Researcher: The target is the protein component of ribonuclease P from Alkaliphilus metalliredigens. The site spans its beta strands and neighbouring helices and loops.

Target sequence: MQSNNKLKKNQDFRMVYQKGRSMANKLLIIYIVNNNLEYNRIGFTVSKKVGNSVVRSRVKRLMKESYRLNEGKIKTSHDIVFIARPNCKESTYKEIESALLHLIRKMKLIS

Starting minibinder: QAEEFENKEELEYMYELAKEFLKTPNGEDIDVEFEGEDISKEDEQAIIDAQRSFFEIVYEKVKKLRQ

Here is the predicted structure of the unmutated complex.
Amino acid sequence: MQSNNKLKKNQDFRMVYQKGRSMANKLLIIYIVNNNLEYNRIGFTVSKKVGNSVVRSRVKRLMKESYRLNEGKIKTSHDIVFIARPNCKESTYKEIESALLHLIRKMKLIS
Amino acid sequence: QAEEFENKEELEYMYELAKEFLKTPNGEDIDVEFEGEDISKEDEQAIIDAQRSFFEIVYEKVKKLRQ
């Protein structure tokens, strides 16, 4: 039943990975998988298309701070990867934080 | 819970990112940073492995859609 029509619903296509799930919004992409631990493991990736090394370091820092300041709201026991999209190059902290929390909520990770 | 991507432009972005990540064993060209107060080297490798697995799946799926 591989649905070749995933893209027919422009904003609602799905990829099923082993035990992982992913979702994206305008700024970020999230990938999660259960890890059977009592804590989360977090990775942040910023592609070269976001900008030069200075820009990428800034974006990584904002993503890390967004997670850190909100981690109390997030369920444990997941490996979580956040990936920055090019729109993050000029994004403010508040926009990145909002995008991160949006994905956390959509993935049902709010505790 | 199924993962979702918003549109076709997202798929193209994901394809190029996956291709770039997979050029090296650990995505060294993109360089992944980790955040966690007590993250071990084993935990860091687990995140890299998860990310690689994700990109491998994305790469193959989008490659087929582009054909």

Modeller: Every structure and outcome here is computed, and none is confirmed by experiment.

Researcher: Is binding gained or reduced by mutating the binder's glutamate 35 to tyrosine?

Modeller: Gained, by a large predicted margin, making this candidate the incumbent. This strand position keeps its backbone hydrogen bond to target Ile42 and its contact with Phe44. As the pose shifts, the ring also meets target Ile42, Lys64, Tyr67, Arg68 and Glu71, hydrogen bonding to the last. It probably fills space that glutamate leaves empty.

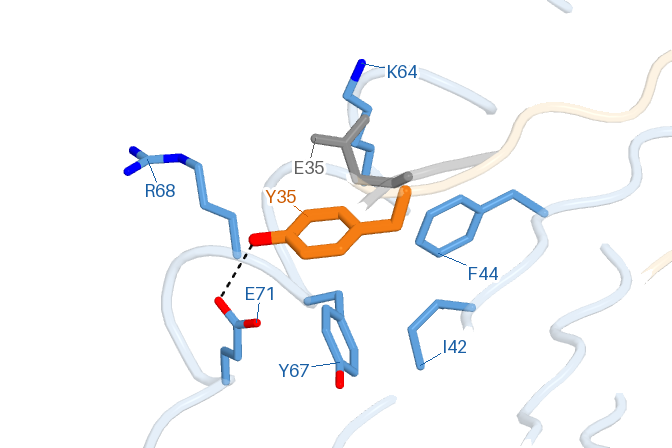
Glutamate 35 (gray) to tyrosine (orange), with target Ile42, Phe44, Lys64, Tyr67, Arg68 and Glu71 in blue. The close-ups each come from a single predicted structure, whose polar contacts are dashed; a bond that most other predictions lack is treated as absent in the text.

Researcher: Before I order tyrosine 13 to aspartate with lysine 64 to tryptophan, do they hurt binding?

Modeller: No, they're predicted to be neutral, and the incumbent stays. In the first helix, Tyr13 contacts target Ile29, Lys49, Arg85 and Pro86 and hydrogen bonds to Ser47 and Ala84, whereas aspartate only grazes Lys49. Binder position 64 has no stable contact either way. The contacts don't explain why the loss costs so little.

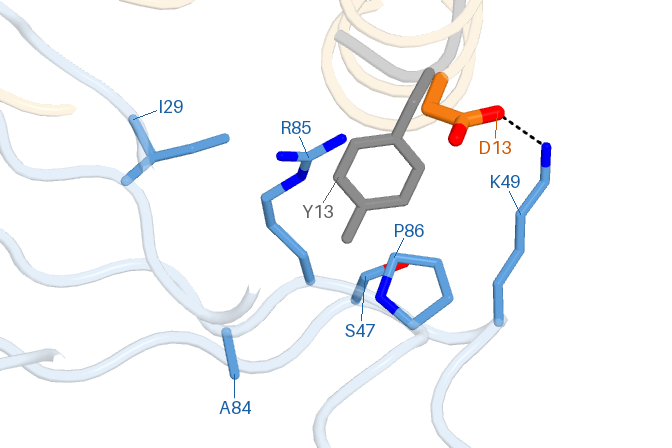
Tyrosine 13 to aspartate, with target Ile29, Ser47, Lys49 and Arg85.

Researcher: Do glutamate 6 to methionine and glutamate 37 to proline improve complementarity?

Modeller: Yes, modelled binding improves, and both carry forward. Neither loop glutamate holds a lasting contact, but Met6 brushes target Ser22, Ala24 and Ile29, while Pro37 rests on target Tyr39, which binder Asp43 releases. Nonpolar side chains may suit these patches, though either mutation could be responsible.

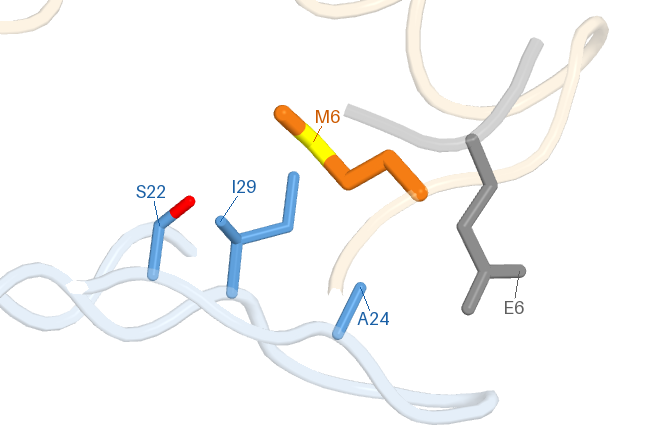
Glutamate 6 to methionine, with target Ser22, Ala24 and Ile29.

Researcher: Is binding gained or reduced with isoleucine 47 to phenylalanine and isoleucine 57 to leucine?

Modeller: Sharply reduced in the prediction, so both second-helix mutations are dropped. Phe47 adds target Gly43, Ile80 and Val81 to its neighbours Arg41, Ile42 and Asp79, and Leu57 moves from target Tyr31 to Tyr17. The pose shifts, and binder Gln51 and Phe54 lose packing against target Thr45 and Ile29, respectively. The ring may be too bulky here.

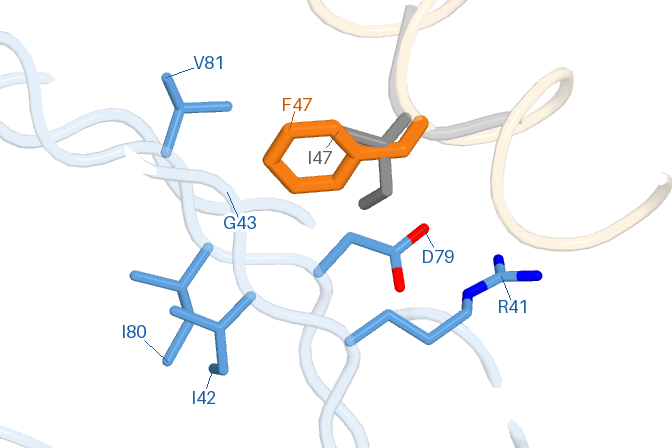
Isoleucine 47 to phenylalanine, with the old binder overlaid on the new pose, beside target Arg41, Ile42, Asp79 and Val81.

Researcher: Would tyrosine 13 to leucine with phenylalanine 54 to lysine hurt binding?

Modeller: Yes, predicted binding suffers badly, and the incumbent stands. Leu13 retains only target Arg85. In the second helix, Phe54 lies against target Ser22, Ile29, Tyr31 and Ile83. Lysine reaches target Tyr17 and hydrogen bonds to Ser22, but loses both isoleucines. Charge plausibly suits this hydrophobic patch poorly, although the mutations aren't separated.

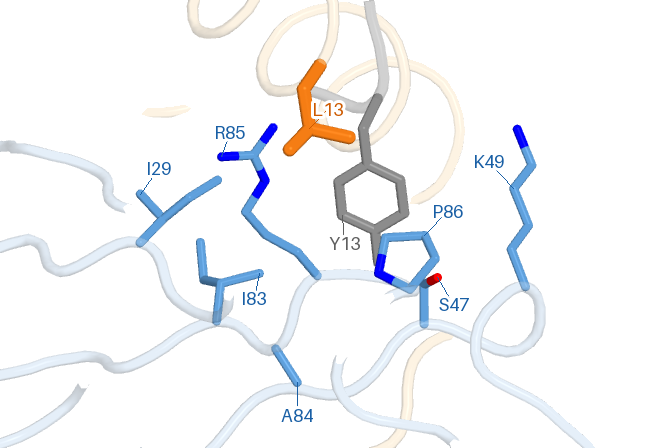
Tyrosine 13 to leucine, with target Ile29, Lys49, Arg85 and Pro86.

Researcher: Do isoleucine 30 to phenylalanine and valine 32 to isoleucine improve the fit?

Modeller: Yes, computed binding improves, giving a new incumbent. Loop residue 30 goes from skimming target Thr45 to lying against Thr45 and Ser47, while strand residue 32 stays on Thr45. Binder Leu17 switches from target Ser47 to Lys49. Together, the larger side chains may cover this surface better.

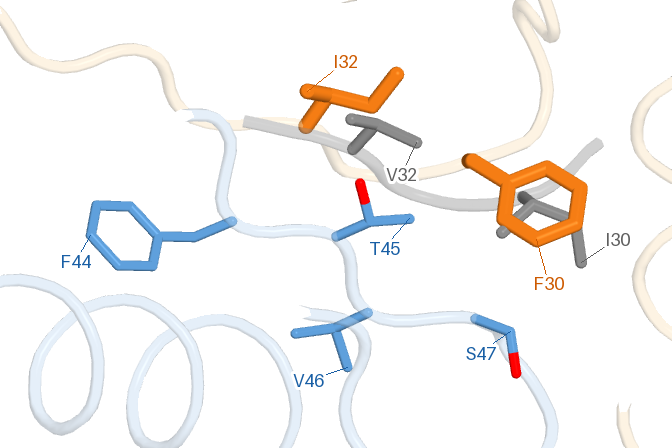
Isoleucine 30 to phenylalanine and valine 32 to isoleucine, with target Phe44 through Ser47.

Researcher: Is binding gained or reduced with glutamate 4 to isoleucine and methionine 14 to alanine?

Modeller: Gained, the prediction says, and both are kept. Loop residue 4 trades a backbone hydrogen bond with target Met15 for a light touch on Ser22, and helix residue 14 nearly leaves target Ile29. However, binder Glu3 now forms backbone hydrogen bonds with target Gly20 and Ser22 and contacts Arg21. That new pairing may explain the gain.

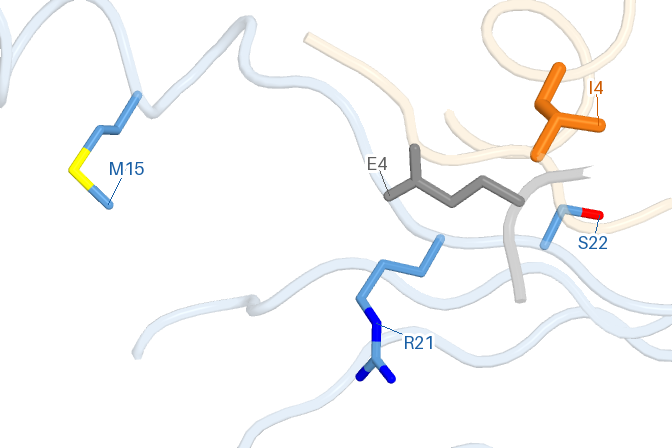
Glutamate 4 to isoleucine, with target Met15, Arg21 and Ser22.

Researcher: Before I order glutamine 1 to aspartate with phenylalanine 5 to serine, is there a penalty?

Modeller: None is predicted, nor any gain, so neither is adopted. Residue 1 stays loosely by target Lys19, now also grazing Tyr17. Ser5 preserves the loop's backbone bond to target Ser22 and its contact with Met23, suggesting the ring is dispensable.

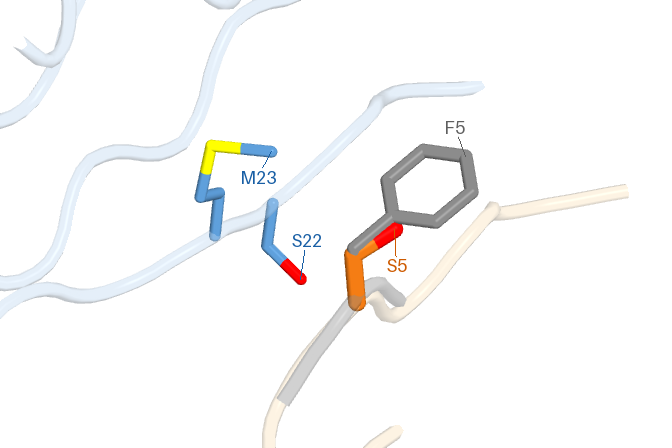
Phenylalanine 5 to serine, with target Ser22 and Met23.

Researcher: Do methionine 6 to arginine and phenylalanine 54 to tryptophan improve complementarity?

Modeller: No, modelled binding worsens, and the incumbent holds. Arg6 gives up methionine's contacts with target Met23 and Ala24. Trp54 keeps phenylalanine's partners and adds a hydrogen bond to target Ser22, but the pose moves and binder Glu3 loses its backbone pairing. Either the charge or the bulk could be unsettling that loop.

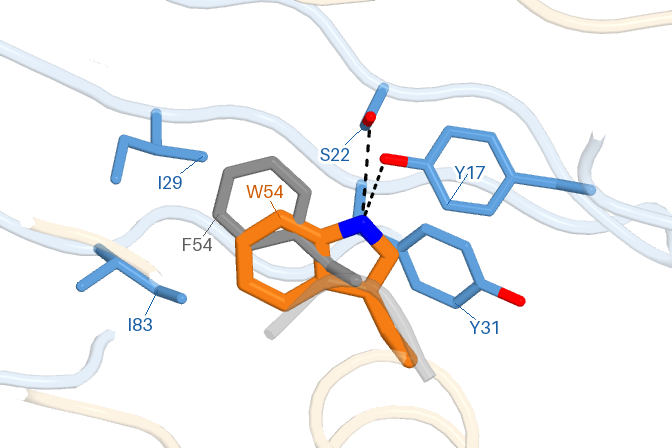
Phenylalanine 54 to tryptophan, with target Ser22, Ile29, Tyr31 and Ile83.

Researcher: Is binding gained or reduced with glutamine 1 to glutamate and phenylalanine 5 to leucine?

Modeller: Neither; predicted binding is about level, so the incumbent remains. Residue 1 still just reaches target Lys19. Leu5, like serine, keeps the backbone bond to target Ser22 and the contact with Met23, so the backbone seems to matter most here.

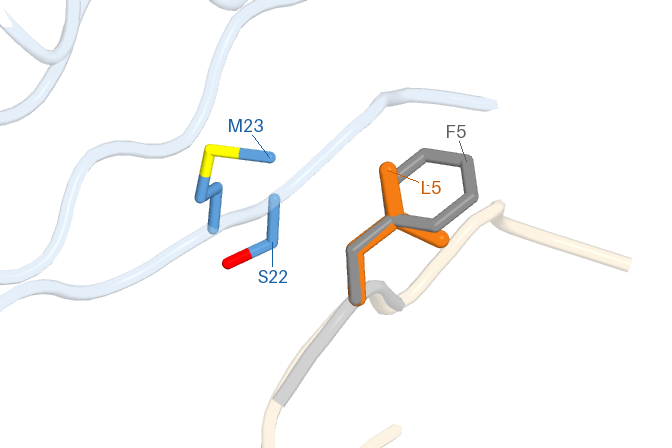
Phenylalanine 5 to leucine, with target Ser22 and Met23.

Researcher: Would glutamate 3 to aspartate with serine 53 to valine harm binding?

Modeller: No, this candidate computes as essentially neutral and isn't kept. Asp3 maintains the pairing with target Gly20 and Ser22. Helix residue 53 goes from brushing target Tyr31 to contacting Arg14, Tyr17 and Gln18. Why that brings no benefit is unclear.

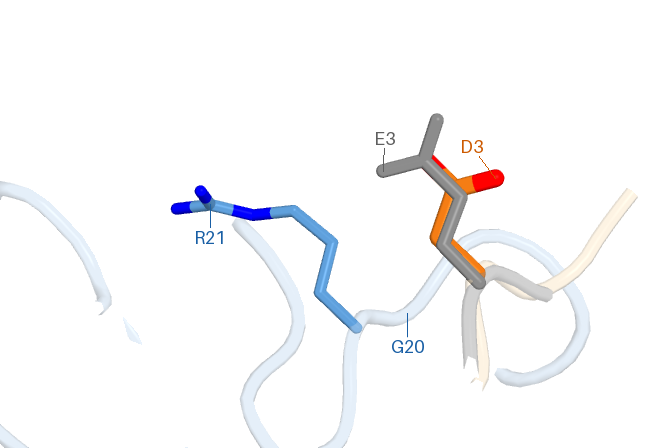
Glutamate 3 to aspartate, with target Gly20 and Arg21.

Researcher: Do glutamate 3 to arginine and tyrosine 13 to phenylalanine improve the fit?

Modeller: No, expected binding is much the same, and the incumbent stays. Arg3 keeps the backbone pairing despite placing positive charge near target Arg21. Phe13 loses target Lys49 but retains Ile29, Arg85 and Pro86, so the hydroxyl appears unnecessary.

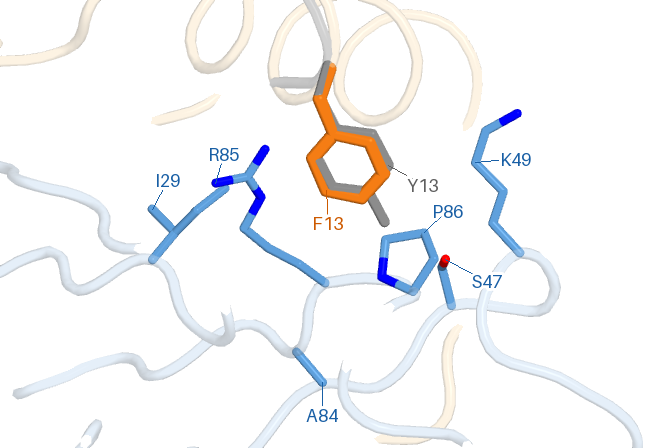
Tyrosine 13 to phenylalanine, with target Ile29, Lys49, Arg85 and Pro86.

Researcher: Is binding gained or reduced with glutamate 10 to aspartate and phenylalanine 54 to leucine?

Modeller: Neither, as modelled, so they aren't carried forward. In the first helix, Asp10 stays on target Ala24 and adds a salt bridge to Arg85. Leu54 keeps only target Tyr31, which binder Ala50 now meets too. A smaller hydrophobic residue may suffice, or the gains may offset a loss.

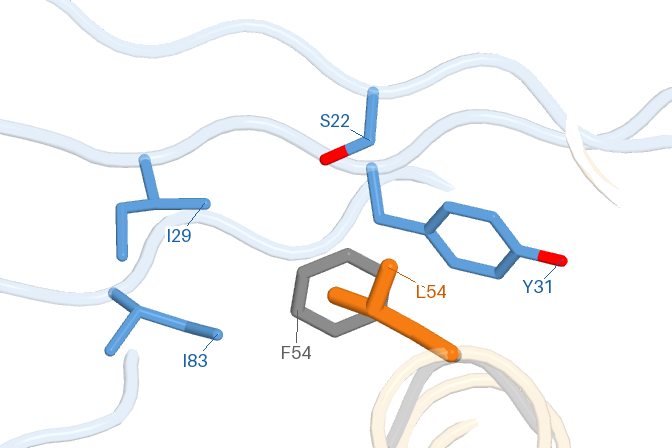
Phenylalanine 54 to leucine, with target Ser22, Ile29, Tyr31 and Ile83.

Researcher: Before proline 37 to arginine goes on the order sheet, does it hurt binding?

Modeller: No, it's predicted to be neutral, and proline stays. Both residues lean on target Tyr39, so this loop apparently doesn't need proline's rigidity.

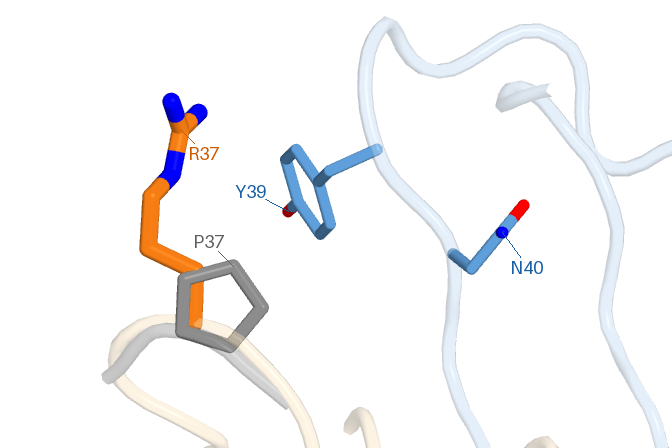
Proline 37 to arginine, with target Tyr39 and Asn40.

Researcher: Does isoleucine 48 to leucine improve complementarity?

Modeller: No, computed binding is effectively unchanged, and isoleucine remains. Neither side chain at this second-helix position steadily engages the target, which probably explains the tolerance.

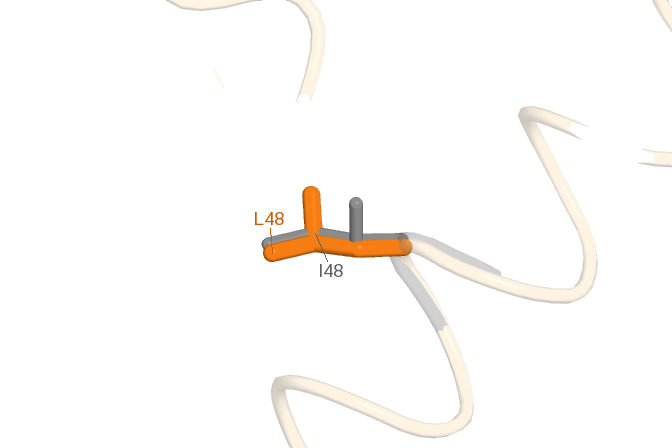
Isoleucine 48 to leucine, with no target residue near enough to draw.

Researcher: Is binding gained or reduced with glutamate 3 to tyrosine?

Modeller: Neither in the prediction, so the incumbent holds. Tyrosine keeps the backbone bonds to target Gly20 and Ser22 and the contact with Arg21. Acidic, basic and aromatic residues all serve, as one would expect of a backbone interaction.

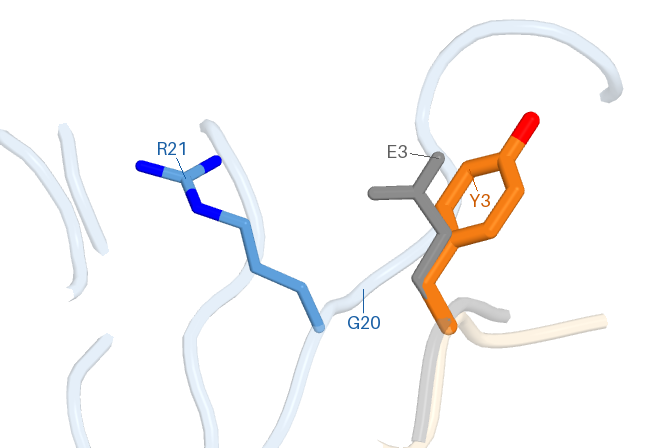
Glutamate 3 to tyrosine, with target Gly20 and Arg21.

Researcher: Would methionine 6 to lysine with phenylalanine 30 to serine hurt binding?

Modeller: Yes, predicted binding falls steeply, and both are discarded. Lys6 lets go of target Met23 and Ala24, while Ser30 loses target Ser47 and scarcely reaches Thr45. Binder Ile32 also leaves Thr45, and binder Phe5 loses its backbone bond to target Ser22. Lost nonpolar packing is a likely cause, though each mutation's share is unknown.

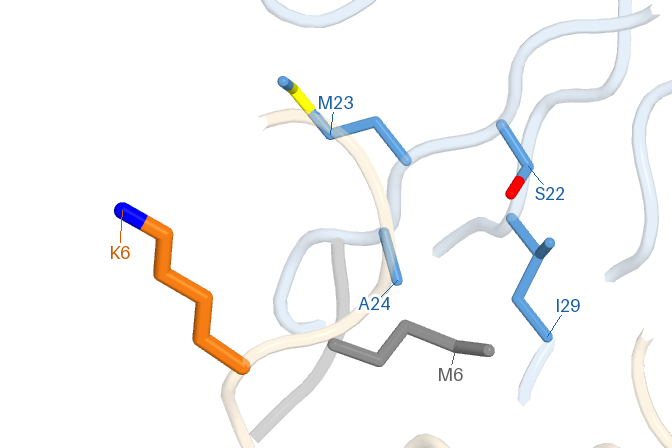
Methionine 6 to lysine, with target Ser22, Met23, Ala24 and Ile29.

Researcher: Do glutamine 1 to aspartate and glutamate 3 to aspartate improve the fit?

Modeller: No, modelled binding is about the same, so neither is kept. Residue 1 still grazes target Lys19, and Asp3 loses contact with target Arg21 but keeps its backbone pairing. Charge at this tip seems to matter little.

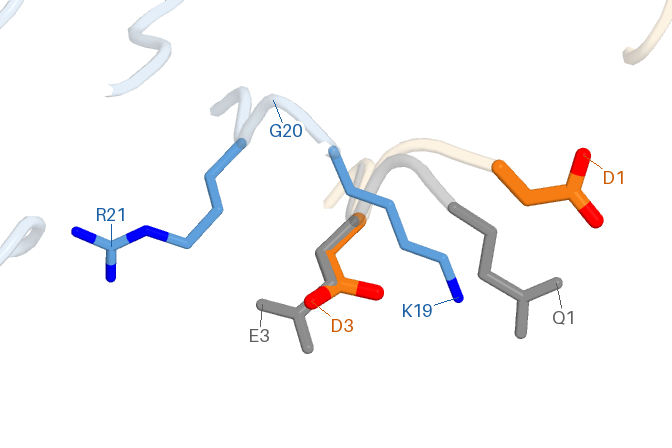
Glutamine 1 and glutamate 3 each to aspartate, with target Lys19, Gly20 and Arg21.

Researcher: Which candidate ranks best overall?

Modeller: The incumbent carrying Ile4, Met6, Ala14, Phe30, Ile32, Tyr35 and Pro37. It is predicted to bind far better than the start, with a confidently modelled interface.

Its sequence: QAEIFMNKEELEYAYELAKEFLKTPNGEDFDIEFYGPDISKEDEQAIIDAQRSFFEIVYEKVKKLRQ

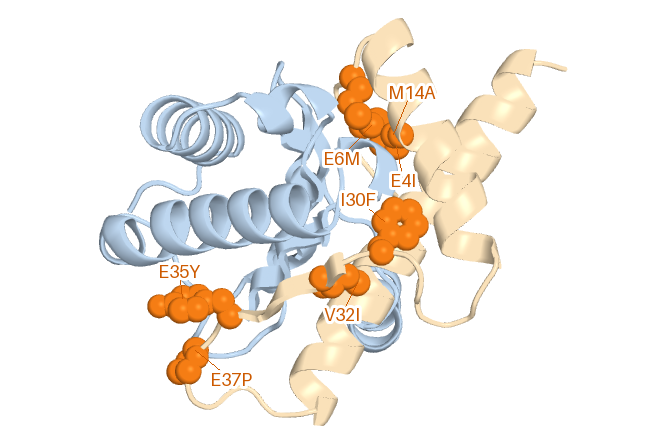
The whole complex, with the target pale blue, the binder pale orange and side chains that differ from the start as orange spheres.

Researcher: What does this target want from a binder?

Modeller: The predictions favor backbone pairing in two places: binder Asp31, Glu33 and Tyr35 with target Val46, Phe44 and Ile42, and binder residues 3 and 5 with target Gly20 and Ser22. Tyrosine at 35 is the clearest side-chain preference. Paired mutations also support methionine at 6 and large hydrophobic residues at 30 and 32.

In the modelled second helix, binder Ile47, Gln51, Phe54 and Phe55 cover the target's sheet. Binder Glu9, Asp31, Glu33 and Asp43 form salt bridges with target Arg85, Arg56, Lys64 and Arg41, respectively, though no candidate tests their value. Binder positions 1, 3, 5, 13, 37 and 48 appear to allow substitutions.

The predictions argue against positive charge at 6 or 54, a small polar residue at 30, and extra bulk at 47 or perhaps 54, although each of those warnings rests on paired mutations.